Mutating a minibinder against a transglycosylase SLT domain

Our starting design was a 92-residue minibinder, modelled with its second helix lying across a transglycosylase SLT domain-containing protein from Rhodobacterales. All the structures and outcomes here came from computation, with nothing measured at the bench.

The target sequence: MRKLIVKWANYYDVPVALVQRQIIRESTHRPYARNGPYYGLMQILPATARTMGFRGKPSDLLDADTNLQYAVKYLRGAWLLSDGDHATAVKWYSRGYYYEAKRRGMLKETGLVS

The starting binder: MRLSKKEAKKILSEEFKAFVKKENGKVTELDGKHFLLNKFQEILRKMYLDEDYSEDDEFYNEETGEPLDNDEVLDLYENFYYKEIIKKYLNQ

Structure prediction before any mutation:
């Protein structure tokens, strides 16, 4: 578990502590968590994962490595919009941030466009 | 709160119609996709992930009264609300 968290946090340049905080908030470290349409460690919607490049089936998001790959990418976008504040990043992750990224001219940097 | 499939569609349609009007029709398909995803996520997180979660907070089938399962909720967004709302309001 920790190795995968560090792997994807470092890959996307997101603080490990922020990724850990988000995992605790979303699933309490349970990779098989399902809450309605939300999947896995970081409780990502399949539509959000697809925006981040995911092309598998929704149940693939119950794999810890797969979940983190796309959910930490989404968290990276929230982090970029948060001005170094972890609580703000958590809010953006939960609410979605497309229009804020658009307003700031950051759609490419946050991964919402190619 | 409990929302039927039709009630949720109506809420999302009215929100989207107002959004397109506020933007003077300058809404791309990508803009619309993300608007609807964000708005639907606000509802879903209150129903399934918020601290105030209640089993009474759910989508349900009007014909049976039964709550929708997870796959049915995913289908509502991806194959019903998104396609129908985008088609109706972005090609004006």
């Amino acid at each position: 578990m920790r190795k995968l968290i560090v792997k994807w946090a470092n890959y996307y340049d997101v603080p490990v502590a922020l990724v850990q905080r988000q995992i605790i908030r979303e699933s309490t470290h349970r990779p098989y968590a399902r809450n309605g349409p939300y999947y896995g460690l970081m409780q990502i919607l399949p539509a959000t994962a697809r925006t981040m490049g995911f092309r598998g089936k929704p149940s693939d998001l119950l794999d810890a490595d797969t979940n983190l790959q796309y959910a930490v990418k989404y968290l990276r976008g929230a982090w970029l919009l948060s001005d170094g504040d972890h609580a703000t990043a958590v809010k953006w992750y939960s609410r979605g941030y497309y229009y804020e990224a658009k307003r700031r001219g950051m759609l490419k940097e946050t991964g919402l466009v190619s | 709160m409990r929302l039927s499939k039709k009630e949720a569609k109506k809420i999302l349609s009215e929100e989207f119609k107002a959004f397109v009007k506020k933007e003077n029709g300058k809404v791309t398909e990508l803009d619309g996709k993300h608007f609807l995803l964000n708005k639907f996520q606000e509802i879903l997180r209150k129903m399934y992930l918020d601290e105030d979660y209640s089993e009474d907070d759910e989508f349900y089938n009007e014909e049976t009264g039964e709550p929708l399962d997870n796959d049915e909720v995913l289908d509502l967004y991806e194959n019903f609300y998104y396609k129908e709302i985008i088609k109706k309001y972005l090609n004006q």

At one end of that helix, binder Leu30, Asp31, His34 and Phe35 gathered around target Tyr98 and Tyr99, joined by Phe19 from the binder's first helix. At the other, binder Leu44, Tyr48 and Leu49 covered the target loop around Pro37 and Tyr38, which the third helix also reached. Salt bridges linked binder Asp31, Arg45 and Glu78 to target Lys102, Glu26 and Arg50, respectively. Each candidate was made by mutating the best binder so far, which I'll call the working design.

The first candidate, p.Leu37Met, was predicted to be a stronger binder than the start. In the second helix, the leucine had rested against target Ala47, which the methionine only grazed. Elsewhere, binder Asp71 gained a salt bridge to target Arg34, and binder Leu74 and Tyr77 reached target Pro58 and Leu45, respectively, although binder Gln41 and Leu44 lost contacts. The benefit may have come from the third helix settling differently. Met37 was carried forward.

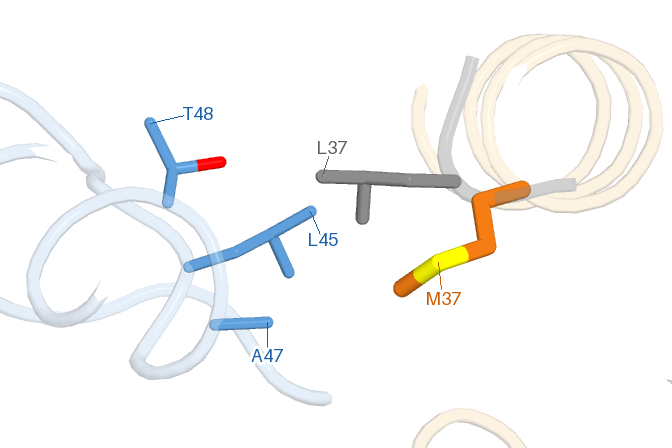
The p.Leu37Met site, with the old side chain in gray, the new one in orange, and target Leu45, Ala47 and Thr48 in blue. Here and below, any dashes link polar atoms that lie close in one sampled model; a bond that most other predictions lack is treated as absent in the text.

For p.Phe35Tyr + p.Tyr48Asn + p.Leu49Trp, all in the second helix, predicted affinity went down. Binder Tyr35 kept the contact with target Tyr99. But Asn48 gave up target Asn35 and Gly36, and Trp49 gave up target Asn35, Tyr38 and Gln43. Uncovering that loop was a plausible cause, though no single mutation could be blamed.

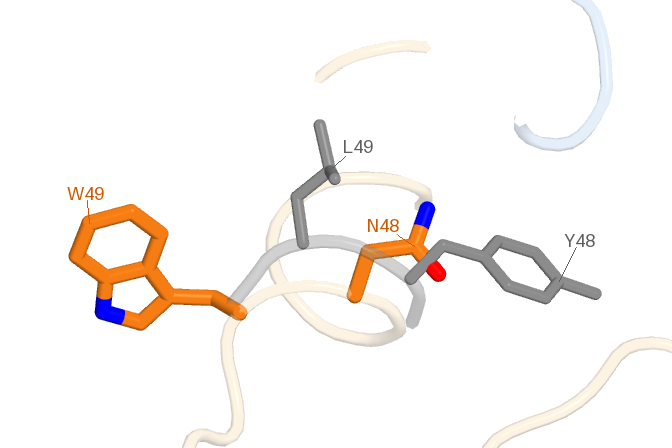
The p.Leu49Trp and p.Tyr48Asn sites, with the old binder laid onto the new pose and no target residue close enough to draw.

With p.Leu74Asn, the target was expected to be held more weakly. From the third helix, the leucine had touched target Pro37, Tyr39, Pro46 and Pro58; the asparagine retained only Pro37 and Pro46. A polar amide probably suited this patch of rings less well, even with a new hydrogen bond from binder Asp71 to target Tyr39.

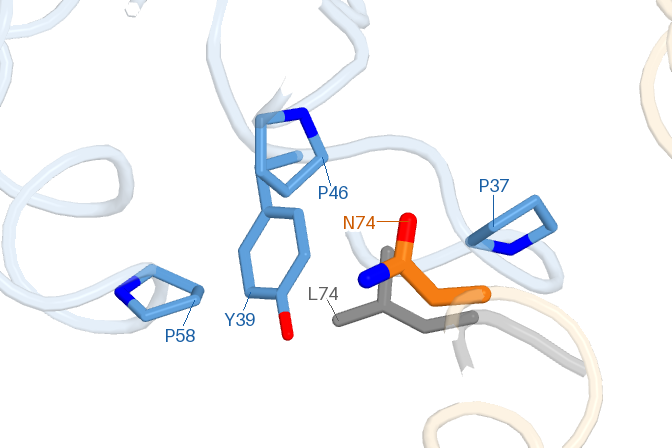
The p.Leu74Asn mutation among target Pro37, Tyr39, Pro46 and Pro58.

The binder with p.Leu49Ala was a weaker predicted hit than the working design. The leucine had lain against target Asn35, Tyr38 and Gln43, whereas alanine made no lasting contact. With no other contacts changing, its methyl group seemed simply too short.

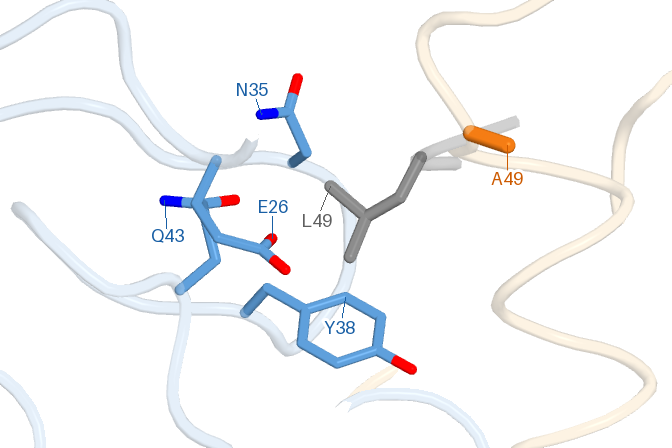
The p.Leu49Ala mutation beside target Glu26, Asn35, Tyr38 and Gln43.

For p.His34Tyr + p.Asn38Gln + p.Gln41Glu, along one face of the second helix, predicted affinity went up. Binder Tyr34 stayed against target Tyr98 and also reached target Leu112, hydrogen bonding to its backbone. Binder Asn38 had only brushed target Arg95 and Gly96; the longer glutamine settled on Gly96 and hydrogen bonded to the backbone of target Tyr97 and Tyr98. Binder Glu41 kept target Leu45 and added packing and a hydrogen bond with target Tyr38. Polar groups seemed to have found partners within reach, though the credit belonged to the set. All three mutations entered the working design.

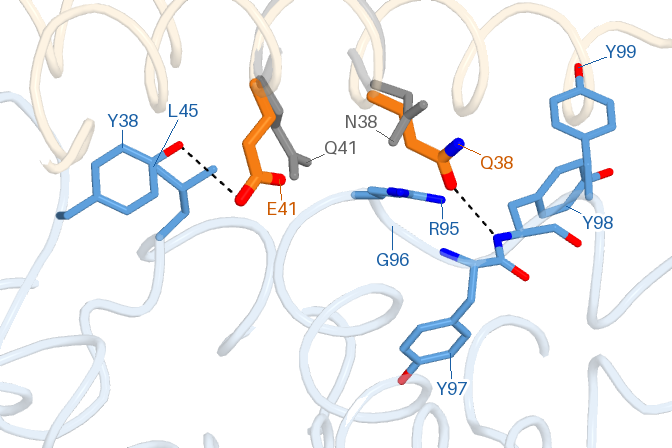
The p.Asn38Gln and p.Gln41Glu mutations with target Tyr38, Leu45 and Arg95 through Tyr99.

Had p.Tyr34Trp + p.Val73Ile + p.Leu74Phe been adopted, the modelled hold on the target would have been far weaker. Binder Trp34 added contact with target Thr51 but lost the hydrogen bond to target Leu112. In the third helix, Ile73 stayed on target Pro37, while Phe74 kept only target Pro46. The salt bridges to target Arg34 and Arg50 also disappeared, suggesting that the added bulk displaced this helix.

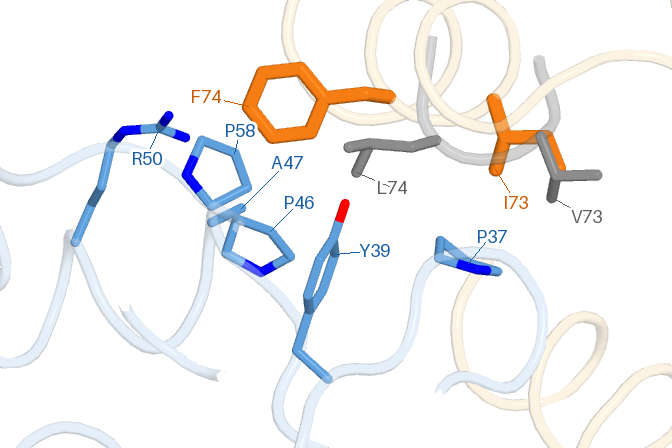
The p.Leu74Phe and p.Val73Ile mutations near target Pro37, Tyr39, Pro46 and Arg50.

The candidate with p.Tyr77Gln was computed to be a far weaker binder than the working design. This third-helix tyrosine had leaned on target Leu45, while glutamine merely skimmed target Leu45 and Ala47. Some packing appeared elsewhere, but the position apparently needed a more hydrophobic side chain.

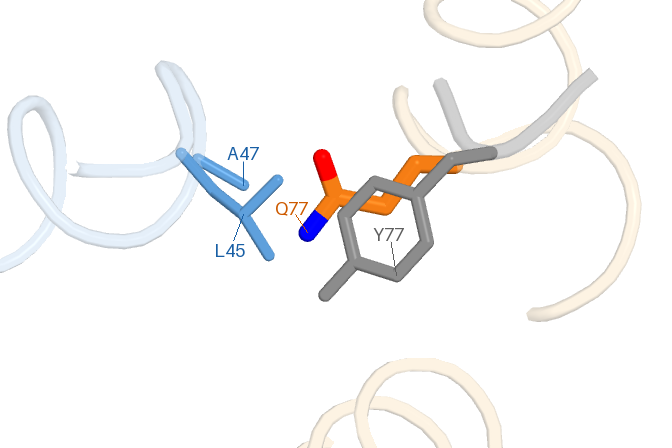
The p.Tyr77Gln mutation beside target Leu45 and Ala47.

Predicted affinity for the p.Leu44Ala variant fell. The leucine had spanned target Pro37 and Tyr38, and alanine reached only the tyrosine. Binder Glu41 also lost its packing against that ring, and binder Arg45 its hydrogen bond to the backbone of target Ser94. Despite gains along the third helix, the smaller residue probably left its neighbours less well seated.

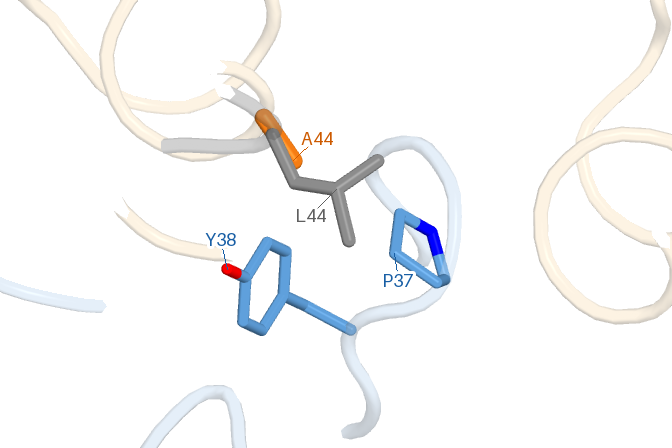
The p.Leu44Ala mutation with target Pro37 and Tyr38.

When p.Leu49Ala was tried on this newer working design, the target was again predicted to be held more weakly. The same contacts with target Asn35, Tyr38 and Gln43 vanished, so the changes earlier in the helix had apparently not made the leucine dispensable.

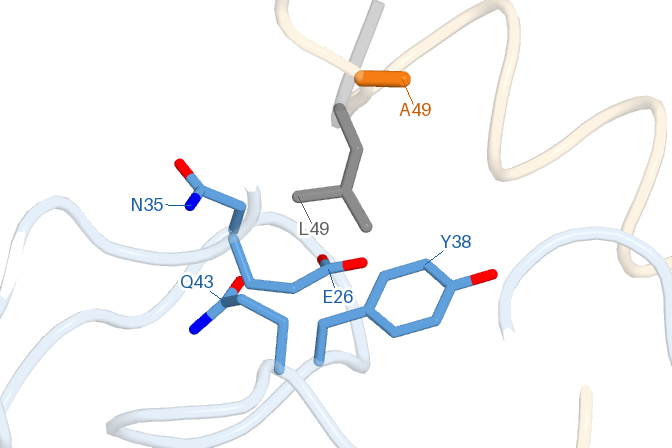
The p.Leu49Ala site with target Glu26, Asn35, Tyr38 and Gln43.

The binder with p.Asn70Thr was a weaker hit in the predictions. From the third helix, the asparagine had nestled against target Gly36 and hydrogen bonded to its backbone. Threonine bonded to target Arg34 instead, and binder Asp71 lost its salt bridge to that arginine. It looked like a poor exchange.

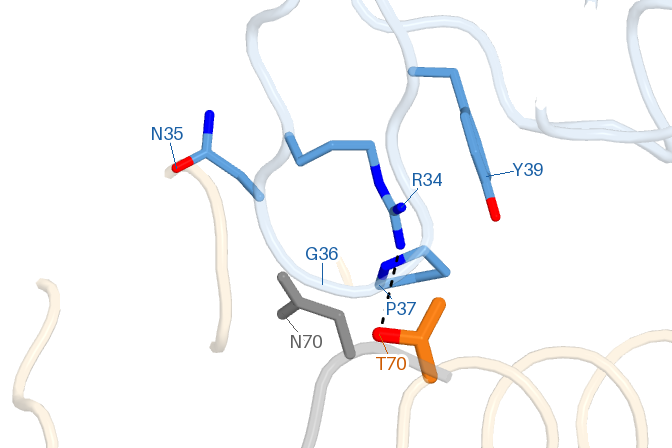
The p.Asn70Thr mutation beside target Arg34 through Pro37 and Tyr39.

For p.Leu30Gln + p.Leu44His + p.Arg45Asp, predicted affinity dropped sharply. The binder could not be placed reliably, so its new contacts were unknown. Previously, binder Leu30 had touched target Tyr98, Leu44 had covered target Pro37 and Tyr38, and Arg45 had paired with target Glu26. Making hydrophobic positions polar and facing an acid with another acid could both have contributed.

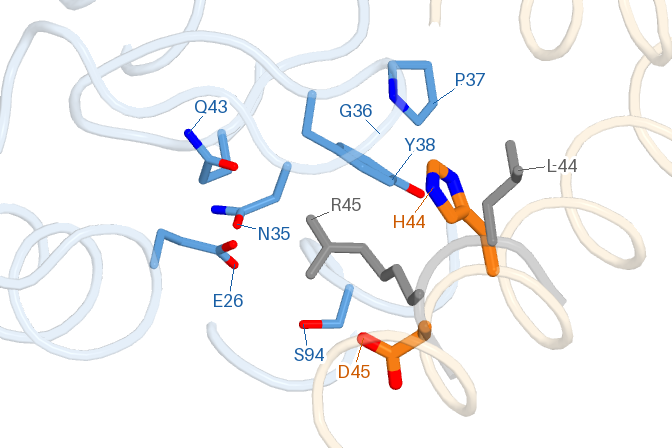
The p.Arg45Asp and p.Leu44His mutations laid onto the earlier design's pose, near target Glu26, Pro37, Tyr38 and Ser94.

With p.Gln38Leu, the expected hold on the target loosened. Leucine touched target Gly96 and Tyr99, but its side chain could not replace glutamine's hydrogen bonds to the backbone of target Tyr97 and Tyr98. Binder Asp31 also lost packing against target Tyr98 and Tyr99. This stretch of backbone seemed to want a polar partner.

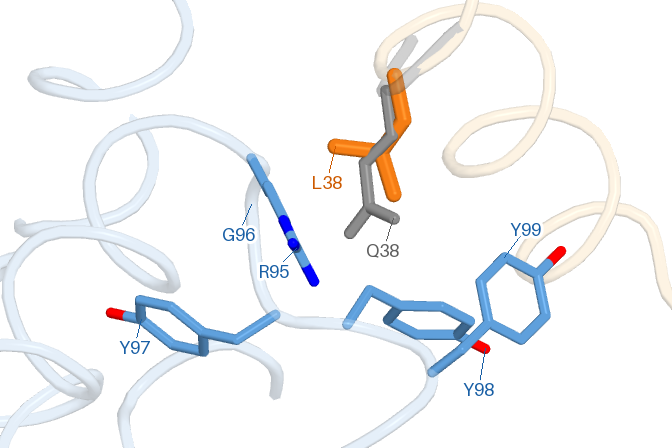
The p.Gln38Leu mutation alongside target Arg95 through Tyr99.

The candidate with p.Tyr34Leu was a far weaker predicted binder than the working design. Leucine met target Tyr98, Lys102 and Leu107, but lost both the packing and the hydrogen bond with target Leu112. Binder Leu30 and Asp31 also let go of target Tyr98. Tyrosine's length and hydroxyl may have helped organize this whole corner.

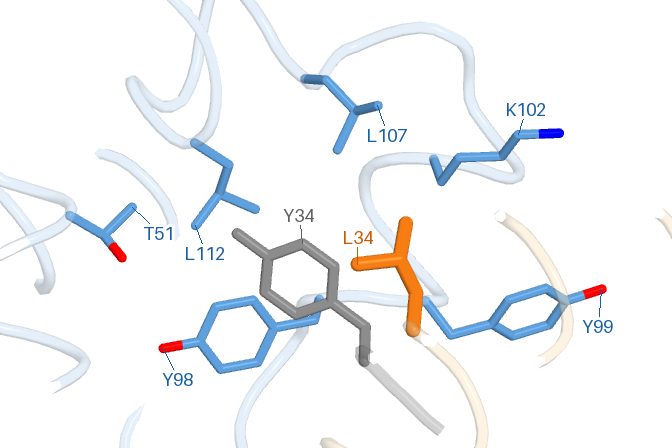
The p.Tyr34Leu mutation among target Tyr98, Lys102, Leu107 and Leu112.

Predicted affinity for the p.Tyr77Ile variant rose. Where tyrosine had touched target Leu45, isoleucine sat against target Pro37, and binder Asn70 gained a backbone hydrogen bond to target Arg34. Taken with the glutamine result, this suggested that the position needed hydrophobic packing but no aromatic ring. Ile77 joined the working design.

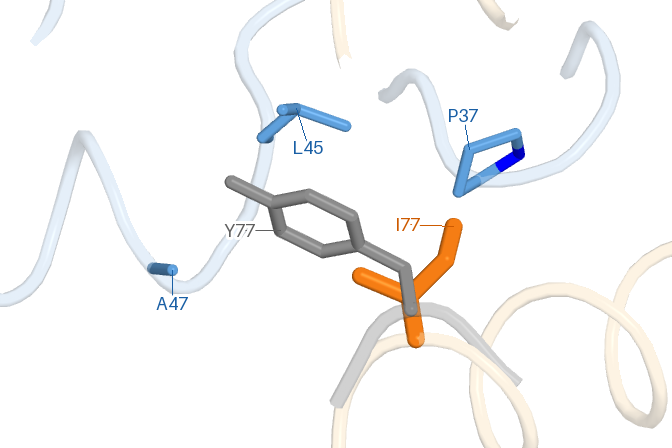
The p.Tyr77Ile mutation with target Pro37, Leu45 and Ala47.

Had p.Asn70Thr been adopted now, the predicted hold would have been far weaker. Binder Asn70 had been hydrogen bonding to target Arg34 and Gly36, whereas threonine scarcely reached them or target Tyr39. The salt bridge from binder Asp71 broke again, and binder Leu44 left target Pro37. In both backgrounds, the shorter, branched side chain seemed to fit this loop poorly.

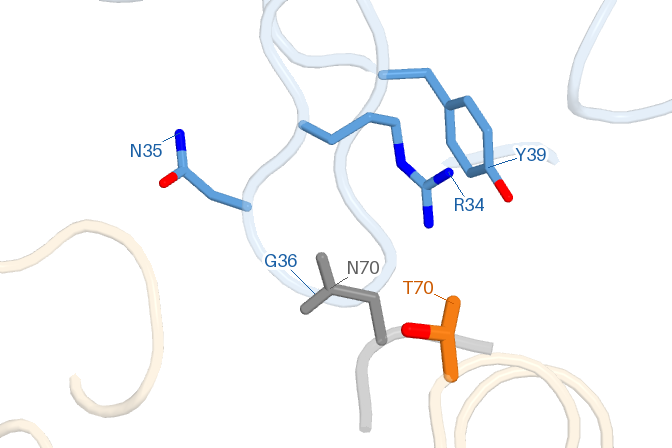
The p.Asn70Thr site with target Arg34, Asn35, Gly36 and Tyr39.

The binder with p.Phe19Asp was computed to be a far weaker hit. No trustworthy arrangement of the complex emerged. The phenylalanine had reached from the first helix to target Tyr99, and a small charged group presumably could not stand in for that ring, either at the interface or in the binder's own packing.

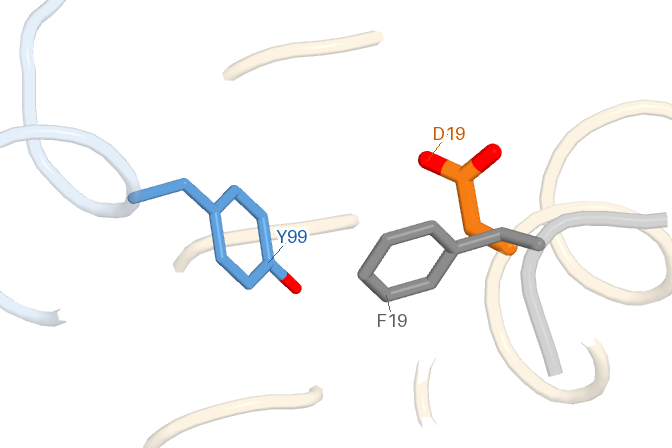
The p.Phe19Asp mutation with target Tyr99.

For p.Asp31Val, predicted affinity fell steeply. Here too, the binder's placement was uncertain. The aspartate had lain against target Tyr98 and Tyr99, hydrogen bonded with both, and formed a salt bridge to target Lys102. Valine offered neither charge nor side-chain hydrogen bonding, which probably explained the loss.

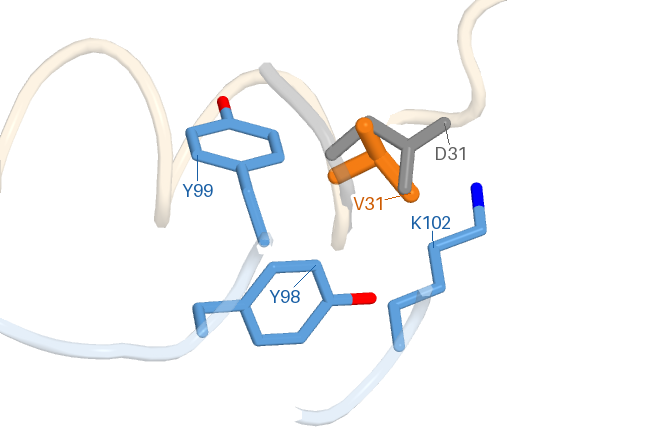
The p.Asp31Val mutation with target Tyr98, Tyr99 and Lys102.

With p.Glu41Asp, the target was expected to be held less tightly. Aspartate still hydrogen bonded to target Tyr38 and touched target Leu45, but no longer packed against the tyrosine, which binder Arg45 and Tyr48 engaged further. Shorter reach may have mattered, although the contacts did not clearly explain the result.

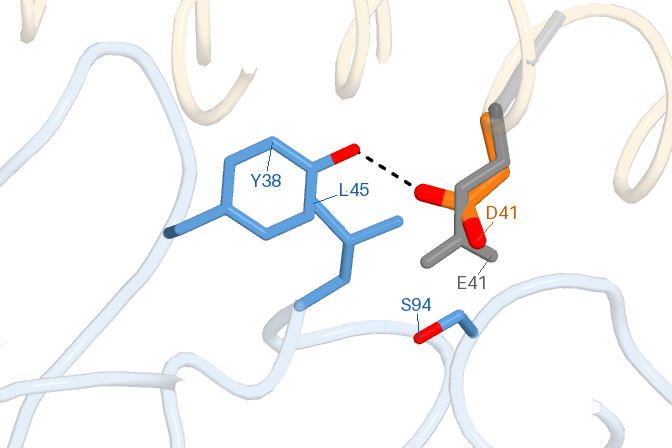
The p.Glu41Asp mutation beside target Tyr38, Leu45 and Ser94.

The candidate with p.Phe19Tyr + p.Asp71Glu + p.Leu74Ile was predicted to bind far more weakly than the working design. Binder Tyr19 added a hydrogen bond to target Tyr99, but Glu71 lost the salt bridge to target Arg34, and Ile74 no longer reached target Pro58. Binder Asn70 also lost its backbone hydrogen bond to that arginine. Even conservative changes seemed to upset the third helix's fit, though their effects could not be separated.

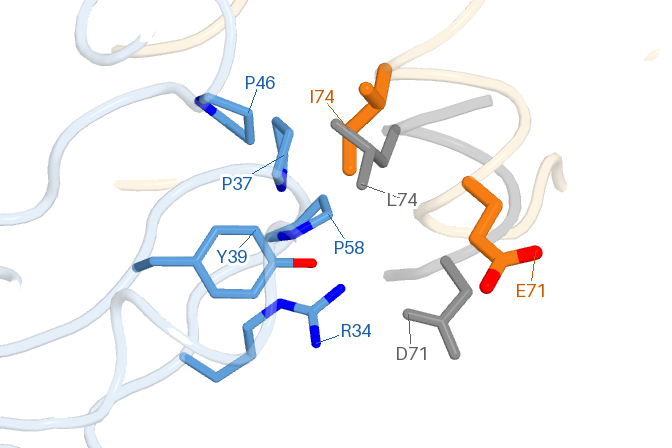
The p.Leu74Ile and p.Asp71Glu mutations with target Arg34, Pro37, Tyr39, Pro46 and Pro58.

The best design overall therefore carried p.His34Tyr + p.Leu37Met + p.Asn38Gln + p.Gln41Glu + p.Tyr77Ile. It was predicted to bind far better than the start, with a confidently modelled interface.

Its sequence: MRLSKKEAKKILSEEFKAFVKKENGKVTELDGKYFLMQKFEEILRKMYLDEDYSEDDEFYNEETGEPLDNDEVLDLIENFYYKEIIKKYLNQ

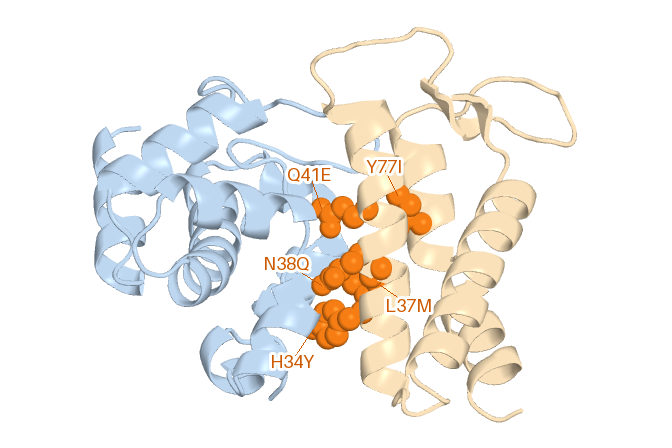
The whole final complex, with the target in pale blue, the binder in pale orange, and side chains that differ from the start as orange spheres.

So what did this target want from a binder? Around target Tyr98 and Tyr99, the predictions favored rings combined with well-placed polar groups: binder Phe19 for packing, Asp31 facing target Lys102, and binder Tyr34 and Gln38 reaching the target's backbone. In the middle they favored binder Met37, perhaps indirectly, and the longer acid, glutamate, at position 41. Binder Arg45 supplied a positive charge opposite target Glu26, though it was never changed alone.

Around the target's Pro37 loop, the predictions favored aliphatic side chains, namely binder Leu44, Leu49, Leu74 and Ile77, with binder Asn70 and Asp71 securing target Gly36 and Arg34. They argued against trimming binder Leu44 or Leu49 to alanine, putting polar amides at positions 74 or 77, or placing threonine at 70, and against trading the hydrogen-bonding side chains at binder positions 31, 34 and 38 for purely hydrophobic ones.